The target is the high affinity nerve growth factor receptor from Araneoidea, possibly just one domain of it.

Target sequence: MLPIRWMAPESITYGKFSLESDVWAYGVVLWEIFTLGKQPYYGHSNDEVVKLILQGILLSPPENSPPFICALMAGCWKTEVKDRFTFPEVYDMISPHIPDSRLVATPSQEDSDLRMDNENYLLPTGVTVLT

Starting nanobody, numbered sequentially along the chain: QVQLQESGGGLVQAGGSLRLSCAASGSISSNYPVTWYRQAPGKQREWVATMTSSGRINYASSVEGRFTLSRDNAKNTVYLQMNSLKPEDTAVYYCNLRQGLRGYWGQGTQVTVSS

Predicted structure:
């Protein structure tokens, strides 16, 4: 059974599965997160969903999605692979919104001891550095 | 180490224009991603625009068509050209530069748009 609702147009049409089609699927997962787990294209059969995807009829970002999330979804769902976001570009869009203490570092990092960022987490003493 | 300085803010009438600068100093690559945010008093910080390391530019829908992001690599400076300004554009504007896994922030520049 193919996961039609997460498939890029080129996967449906030509059976191409690639990093670029993974970016499309990432956009659908992001949509699921911001809808709190709704099924993509709810109320449509698989055959209807194929037609919607190939016609360029996209899922709508949920009401109250942060604007950069809306931009991510739009960039992930470009029909032409050349216009679609790459995962490095997805990273560049997301990372400014994350406090540095939560970014995975391969680093020689000056700030390996940073434990004091209590924004975005309800921690008793501040943000725990995630490795 | 990288230091950022925003400039170009000020008071302008609605419908007017400003150009903000985010000048970077220190050891900087030519392909750093830059993000502009703004924050009005009592409000959460709002994403405005991002230039990715590949040079792709994305804008918040509230500013698309009015704001233009550009870069001058010779000066290590990114510009935010703001046209057709509205009172709701009033905020402190911040740039964020990412190099490697570190983000660097400037101190912000005030933009005030009068009706």
């Amino acid at each position: 059974m193919l996961p039609i609702r997460w498939m890029a147009p080129e996967s449906i049409t030509y059976g191409k599965f690639s990093l670029e089609s993974d970016v499309w699927a990432y956009g659908v997962v992001l949509w699921e997160i911001f809808t709190l787990g709704k099924q993509p294209y709810y109320g449509h059969s698989n055959d209807e969903v194929v037609k919607l995807i190939l016609q360029g009829i996209l899922l709508s970002p949920p009401e109250n999605s942060p604007p950069f999330i809306c931009a991510l979804m739009a960039g992930c769902w470009k029909t032409e692979v050349k216009d679609r976001f790459t995962f490095p570009e997805v990273y560049d869009m997301i990372s400014p919104h994350i406090p540095d203490s939560r970014l995975v570092a391969t680093p020689s990092q000056e700030d390996s001891d940073l434990r004091m960022d209590n924004e975005n987490y309800l921690l008793p003493t501040g943000v725990t550095v995630l490795t | 180490q990288v230091q950022l300085q925003e400039s170009g803010g000020g008071l302008v009438q609605a419908g007017g224009s400003l150009r903000l600068s985010c000048a970077a100093s220190g050891s900087i690559s030519s392909n750093y991603p830059v993000t502009w945010y703004r924050q009005a008093p009592g409000k959460q910080r709002e994403w405005v625009a991002t230039m990715t390391s590949s040079g792709r530019i994305n804008y918040a829908s509230s500013v698309e068509g009015r704001f233009t992001l550009s870069r001058d690599n010779a000066k290590n400076t990114v510009y935010l050209q703001m046209n057709s300004l509205k009172p709701e554009d009033t905020a402190v504007y911040y740039c964020n530069l990412r190099q490697g896994l570190r983000g660097y922030w400037g101190q912000g520049t005030q933009v005030t748009v009068s009706s």

All structures and binding outcomes here come from computation rather than measurement.

The first step changes the nanobody's threonine 52 to valine, and the predicted effect on binding is neutral. Thr52, in CDR2, rests against the target's Glu89 and Asp92. Valine, nearly the same shape, keeps both contacts and adds the target's Met93, so the threonine hydroxyl appears dispensable. We keep threonine.

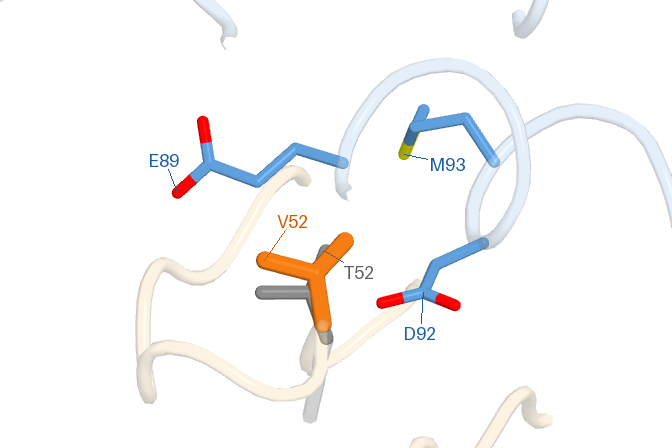
Threonine 52 to valine beside Glu89, Asp92 and Met93, with the old side chain gray, the new one orange and target residues blue. These views use one predicted model apiece and draw its polar contacts as dashes; the text counts only contacts that most of the models share.

Next, in CDR3, the leucine 101 to glutamate variant is predicted to bind about as strongly as the best design so far. Leucine only grazes the target's Tyr91, Asp100, Leu103 and Val104, and glutamate finds no lasting partner. There was evidently little to lose, and leucine stays.

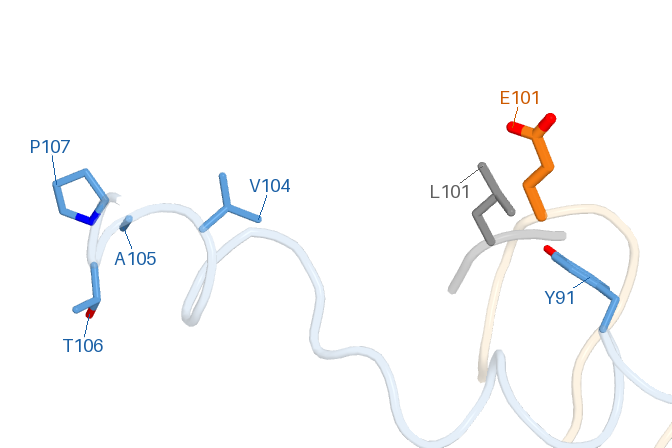
Leucine 101 to glutamate, with the target's Tyr91, Val104 and Pro107.

For arginine 56 to asparagine together with asparagine 58 to methionine, both in CDR2, predicted binding is sharply down. Arg56 forms a salt bridge with the target's Glu89, lies against it and Phe85, and hydrogen-bonds to the backbone of Asp83 and Arg84. The short, neutral asparagine manages only a hydrogen bond to Glu89. Met58 keeps the contacts with the target's Phe85 and Met93 and adds Ala71. Losing the arginine's network is the likelier cause, though the pair cannot be separated. Both are dropped.

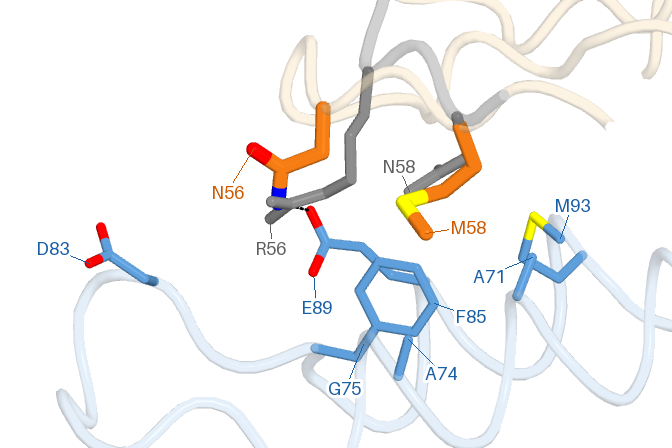
Arginine 56 to asparagine and asparagine 58 to methionine, with the target's Ala71, Asp83, Phe85, Glu89 and Met93.

Relative to the best design so far, threonine 50 to tyrosine with serine 53 to histidine makes the predicted interaction much weaker. In CDR2, Thr50 sits against the target's Met93 and Ser53 hydrogen-bonds to its Asp92. The variant has no reliable placement on the target, so there are no new contacts to read. Either ring could be causing crowding, and the pair is discarded.

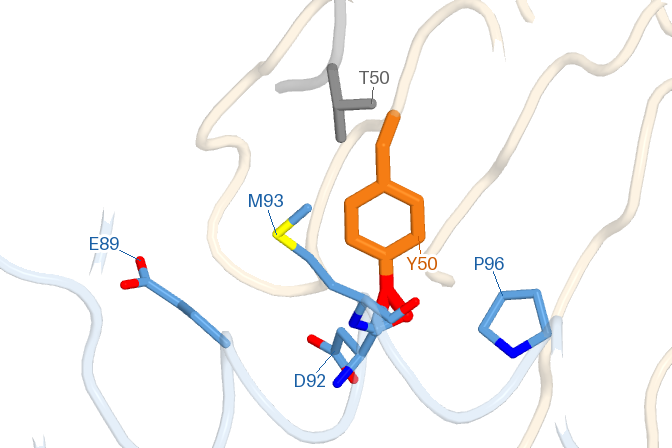
Threonine 50 to tyrosine, with the target's Glu89, Asp92, Met93 and Pro96.

The predicted effect of serine 53 to histidine alone is positive. Histidine preserves both the backbone and side-chain hydrogen bonds to the target's Asp92, and its ring also lies against Pro88, Glu89 and Asp92 as the nanobody shifts. It probably helps by covering more of this helix without giving up the polar contacts. That points to Tyr50 as the trouble in the previous step. His53 is carried forward.

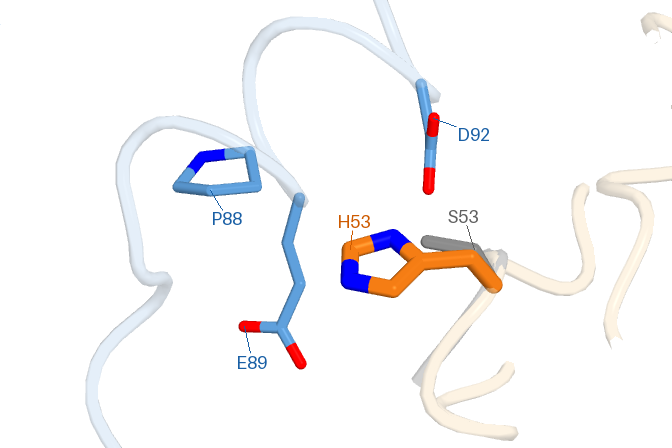
Serine 53 to histidine, with the old binder laid onto the new pose beside the target's Pro88, Glu89 and Asp92.

The leucine 101 to glutamine variant seems, by prediction, to bind about as well as the best design so far. Both side chains merely brush the target's Tyr91, which probably explains why swapping greasy for polar matters so little. Leucine remains.

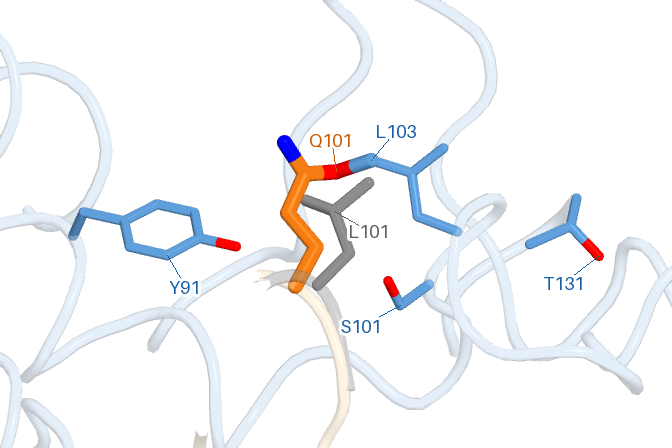
Leucine 101 to glutamine, with the target's Tyr91, Ser101 and Leu103.

With threonine 50 to tryptophan and arginine 56 to alanine, computed binding is far down. No dependable pose emerges. Tryptophan puts a very large ring where threonine met the target's Met93, while alanine cannot supply the salt bridge to Glu89 or the hydrogen bonds to the target's backbone. Either could be enough, and neither is kept.

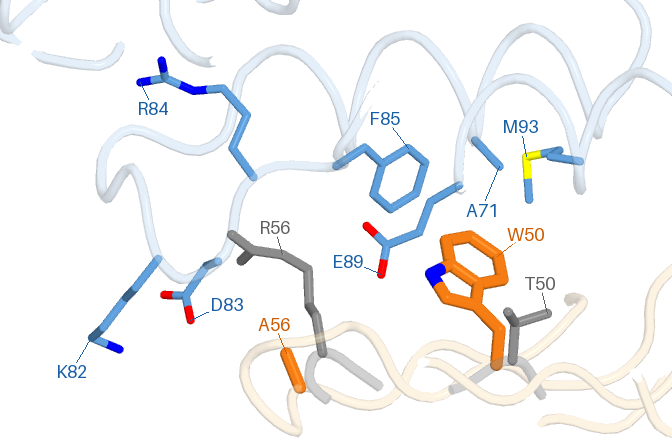
Threonine 50 to tryptophan and arginine 56 to alanine, with the target's Asp83, Arg84, Phe85, Glu89 and Met93.

Arginine 56 to lysine leaves the predicted interaction neither stronger nor weaker than in the best design so far. Lysine gives up the target's Phe85 and the backbone of Asp83, but retains the salt bridge and packing with Glu89 and the hydrogen bond to the backbone of Arg84. A long, positive side chain therefore looks like the main requirement. Arginine stays.

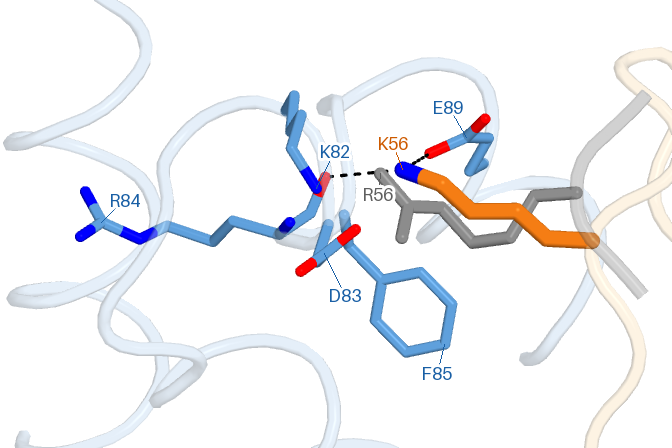
Arginine 56 to lysine, with the target's Asp83, Arg84, Phe85 and Glu89.

Combining arginine 56 to lysine with leucine 101 to valine has a neutral effect on predicted binding. Lysine behaves as before, and valine just skims the target's Tyr91 and Asp100. The nanobody's Arg98, in CDR3, picks up a salt bridge with that Asp100, without a net benefit. Neither mutation is adopted.

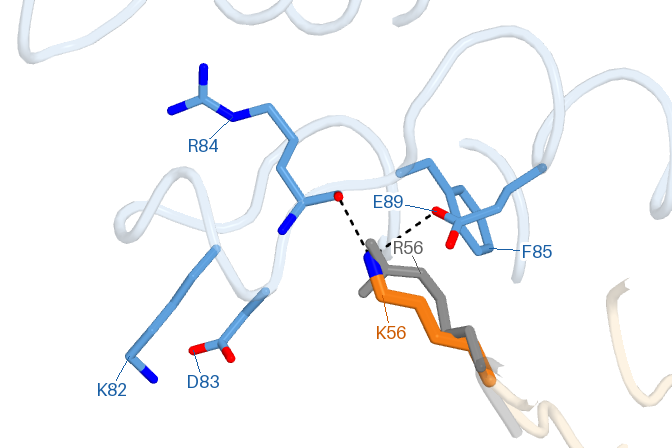
Arginine 56 to lysine, with the target's Lys82, Asp83, Arg84, Phe85 and Glu89.

The serine 54 to glycine variant is predicted to bind less strongly than the best design so far. Ser54, in CDR2, hydrogen-bonds to the target's Glu89, whereas glycine makes no stable contact. The pose also moves, and the nanobody's His53 comes off the target's Pro88 and Glu89. The small hydroxyl seems to help seat its neighbor too, so serine is retained.

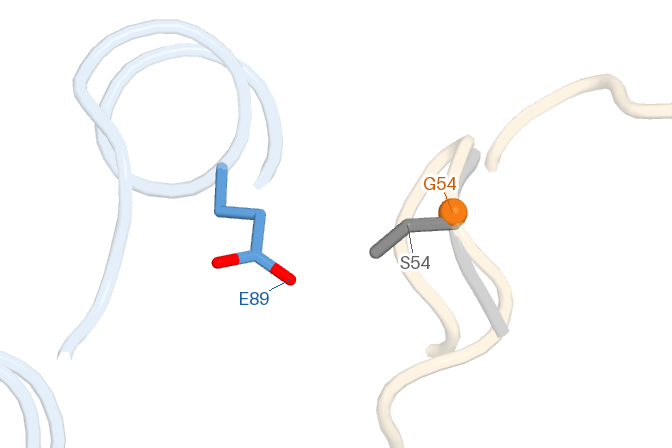
Serine 54 to glycine, with the target's Glu89.

For threonine 50 to arginine with arginine 56 to alanine, predicted binding drops steeply, and the nanobody finds no convincing pose. The old contacts were with the target's Met93 from position 50, and with Glu89 and the residues before it from position 56. An arginine at 50 evidently cannot stand in for the one at 56, and may itself fit poorly against a nonpolar methionine. Both are set aside.

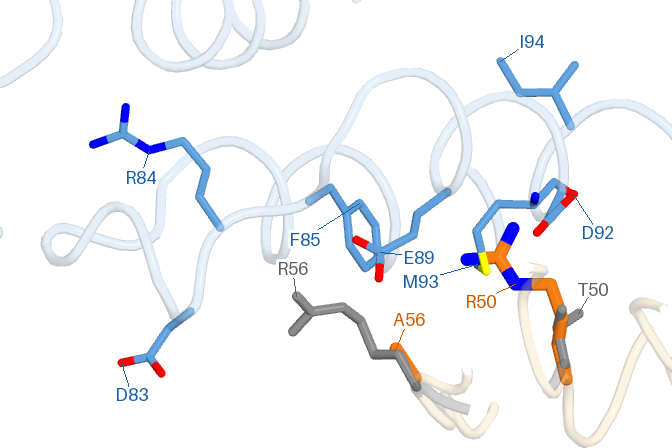
Arginine 56 to alanine and threonine 50 to arginine, with the variant laid onto the earlier pose near the target's Phe85, Glu89 and Met93.

Against the best design so far, arginine 56 to tyrosine makes the modelled interaction much weaker, again with no trustworthy pose. Here position 56 changes alone. Tyrosine is large and can donate a hydrogen bond, but it is rigid and cannot form a salt bridge with the target's Glu89. Since lysine was tolerated, charge and flexible reach seem to count for more than bulk. Arginine stays.

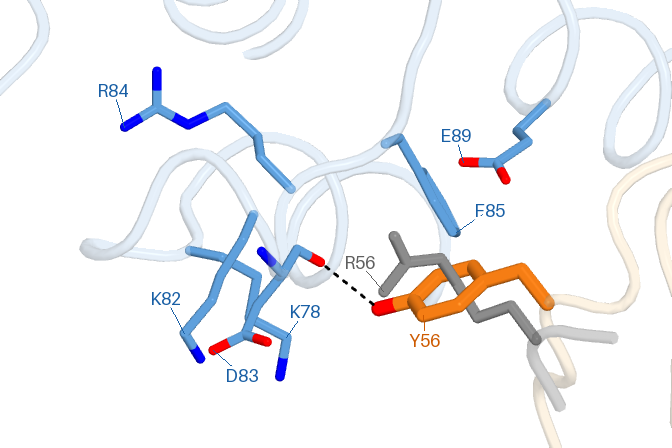
Arginine 56 to tyrosine, with the target's Asp83, Arg84, Phe85 and Glu89.

Leucine 101 to glycine has a positive effect on predicted binding. A faint contact with the target's Tyr91 gives way to an equally faint one with Val104, so the contacts do not explain the gain. The pose shifts, and because glutamate, glutamine and valine made no difference, glycine's backbone freedom may be letting CDR3 settle better. Gly101 joins His53 in the best design so far.

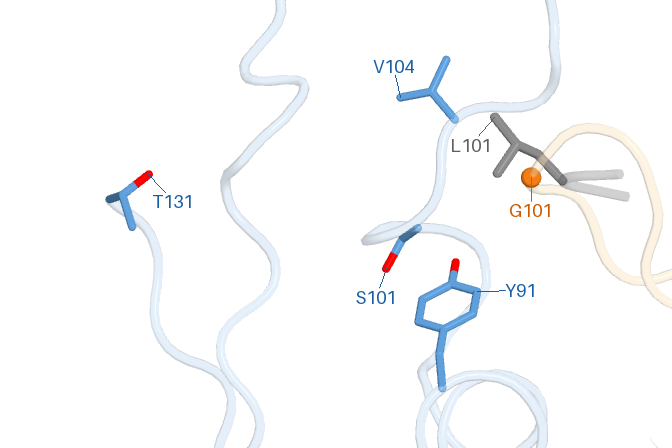
Leucine 101 to glycine, with the target's Tyr91, Ser101 and Val104.

A variant carrying serine 54 to lysine and arginine 98 to threonine is expected to bind far less strongly than the best design so far. Lys54 still touches the target's Glu89, but loses the hydrogen bond and forms no salt bridge despite its charge. Thr98 keeps the target's Pro96 but loses arginine's hydrogen bond and packing with Ser95. The nanobody takes a different pose. With both loops disturbed, the blame cannot be divided, and neither mutation is kept.

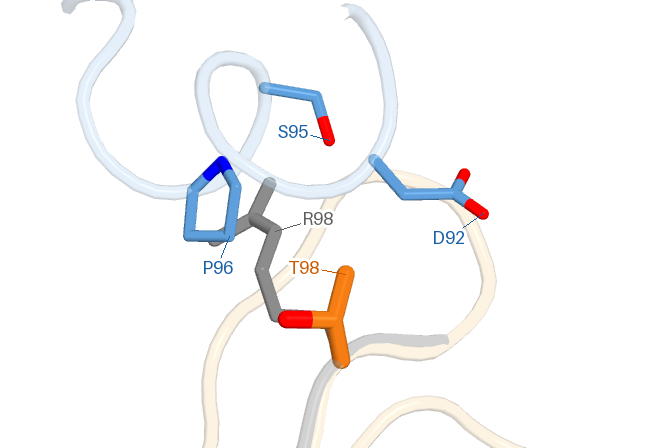
Arginine 98 to threonine, with the old binder laid onto the new pose beside the target's Asp92, Ser95 and Pro96.

For asparagine 58 to valine with glycine 103 to serine, predicted binding is up. Val58 meets the target's Phe85 and Met93 as asparagine did, and is a more natural partner for these nonpolar side chains. In CDR3, Gly103 hardly reached the target's Asp100, while Ser103 hydrogen-bonds to it through the backbone. The pose adjusts, and the nanobody's Arg98 gains a hydrogen bond to the target's Tyr91. Either mutation could be responsible, and both are carried forward.

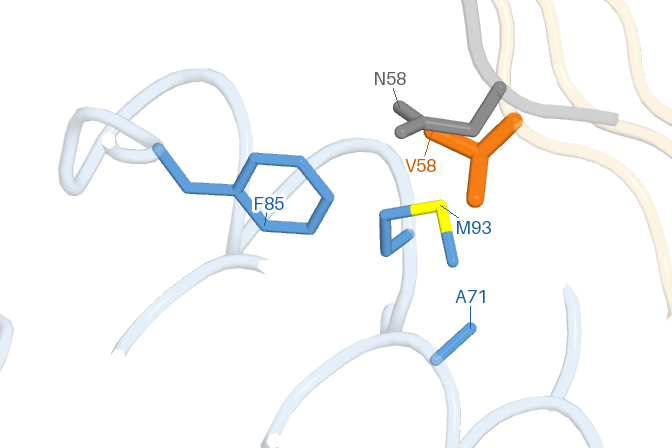
Asparagine 58 to valine, with the target's Ala71, Phe85 and Met93.

Relative to the best design so far, serine 54 to glycine with serine 103 to arginine weakens the predicted interaction. Arg103 trades the backbone hydrogen bond for a salt bridge with the target's Asp100, touches Ile98, and hydrogen-bonds to the backbone of Ser95 and Ile98. But Gly54 again lets go of the target's Glu89. As the pose shifts, the nanobody's Arg98 loses its packing on Ser95 and Pro96 and its hydrogen bond to Tyr91, instead lying against Tyr91 and pairing with Asp92. Gly54 was already unfavorable alone, so we can say only that Arg103 does not rescue it. Both serines stay.

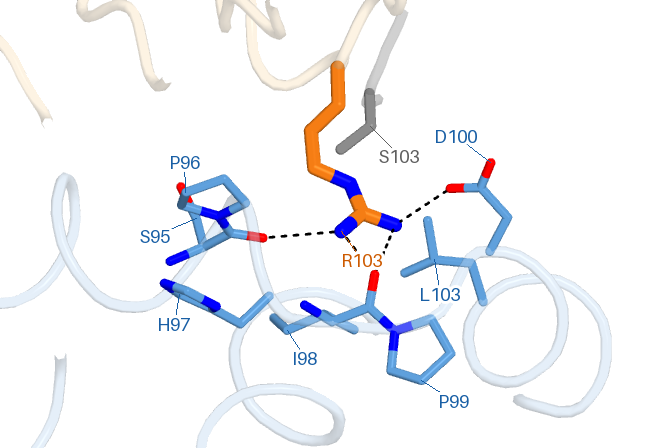
Serine 103 to arginine, with the target's Ser95, Pro96, Ile98 and Asp100.

The predicted effect of histidine 53 to alanine with valine 58 to tyrosine is strongly negative. Alanine keeps only the backbone hydrogen bond to the target's Asp92, losing the side-chain bond and all the ring's packing. Tyr58 still contacts the target's Phe85 and Met93, but the pose moves, and the nanobody's Arg56 leaves Phe85 while gaining a hydrogen bond to the backbone of the target's Lys82. The missing histidine and the extra bulk at 58 may both contribute. Neither is adopted.

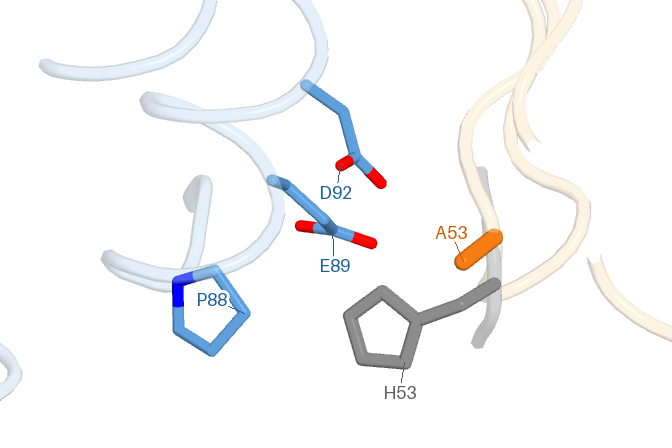
Histidine 53 to alanine, with the target's Pro88, Glu89 and Asp92.

The best design overall carries serine 53 to histidine, asparagine 58 to valine, leucine 101 to glycine and glycine 103 to serine. It is predicted to bind far better than the starting nanobody, with a confidently modelled interface.

Final sequence: QVQLQESGGGLVQAGGSLRLSCAASGSISSNYPVTWYRQAPGKQREWVATMTHSGRIVYASSVEGRFTLSRDNAKNTVYLQMNSLKPEDTAVYYCNLRQGGRSYWGQGTQVTVSS

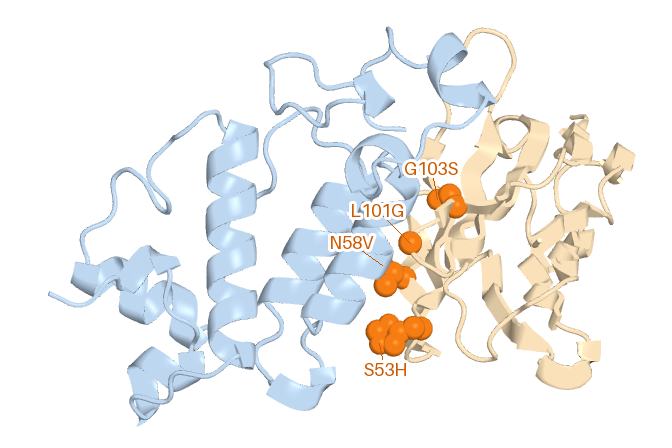
The whole final complex, with the target pale blue, the nanobody pale orange and the side chains that differ from the start as orange spheres.

What the predictions favor on this target is, above all, a CDR2 that engages the acidic Glu89 and Asp92. That means a long, positive arginine or lysine at nanobody position 56, serine at 54 to hydrogen-bond to Glu89, and histidine at 53 to bond to Asp92 while covering the helix. Compact side chains suit the neighboring positions: threonine at 50 against the target's Met93, threonine or valine at 52, and probably valine at 58 against Phe85 and Met93.

In CDR3, the favored design has glycine at 101, Ser103 bonding to the target's Asp100 through its backbone, and Arg98 reaching the target's Tyr91, Ser95, Pro96 and Asp100. Other nanobody contacts persist but were never varied: framework Trp47 on the target's Pro67, Phe68, Ala71, Met93 and His97, framework Tyr37 on Pro96 and His97, and CDR1's Pro33 and Thr35 on Asp92 and Pro96 respectively.

The predictions argue against an uncharged residue at nanobody position 56, glycine at 54 and bulk at 50. Enlarging 58, or trimming 53 or 98, also looks risky, although these changes were only tried in pairs.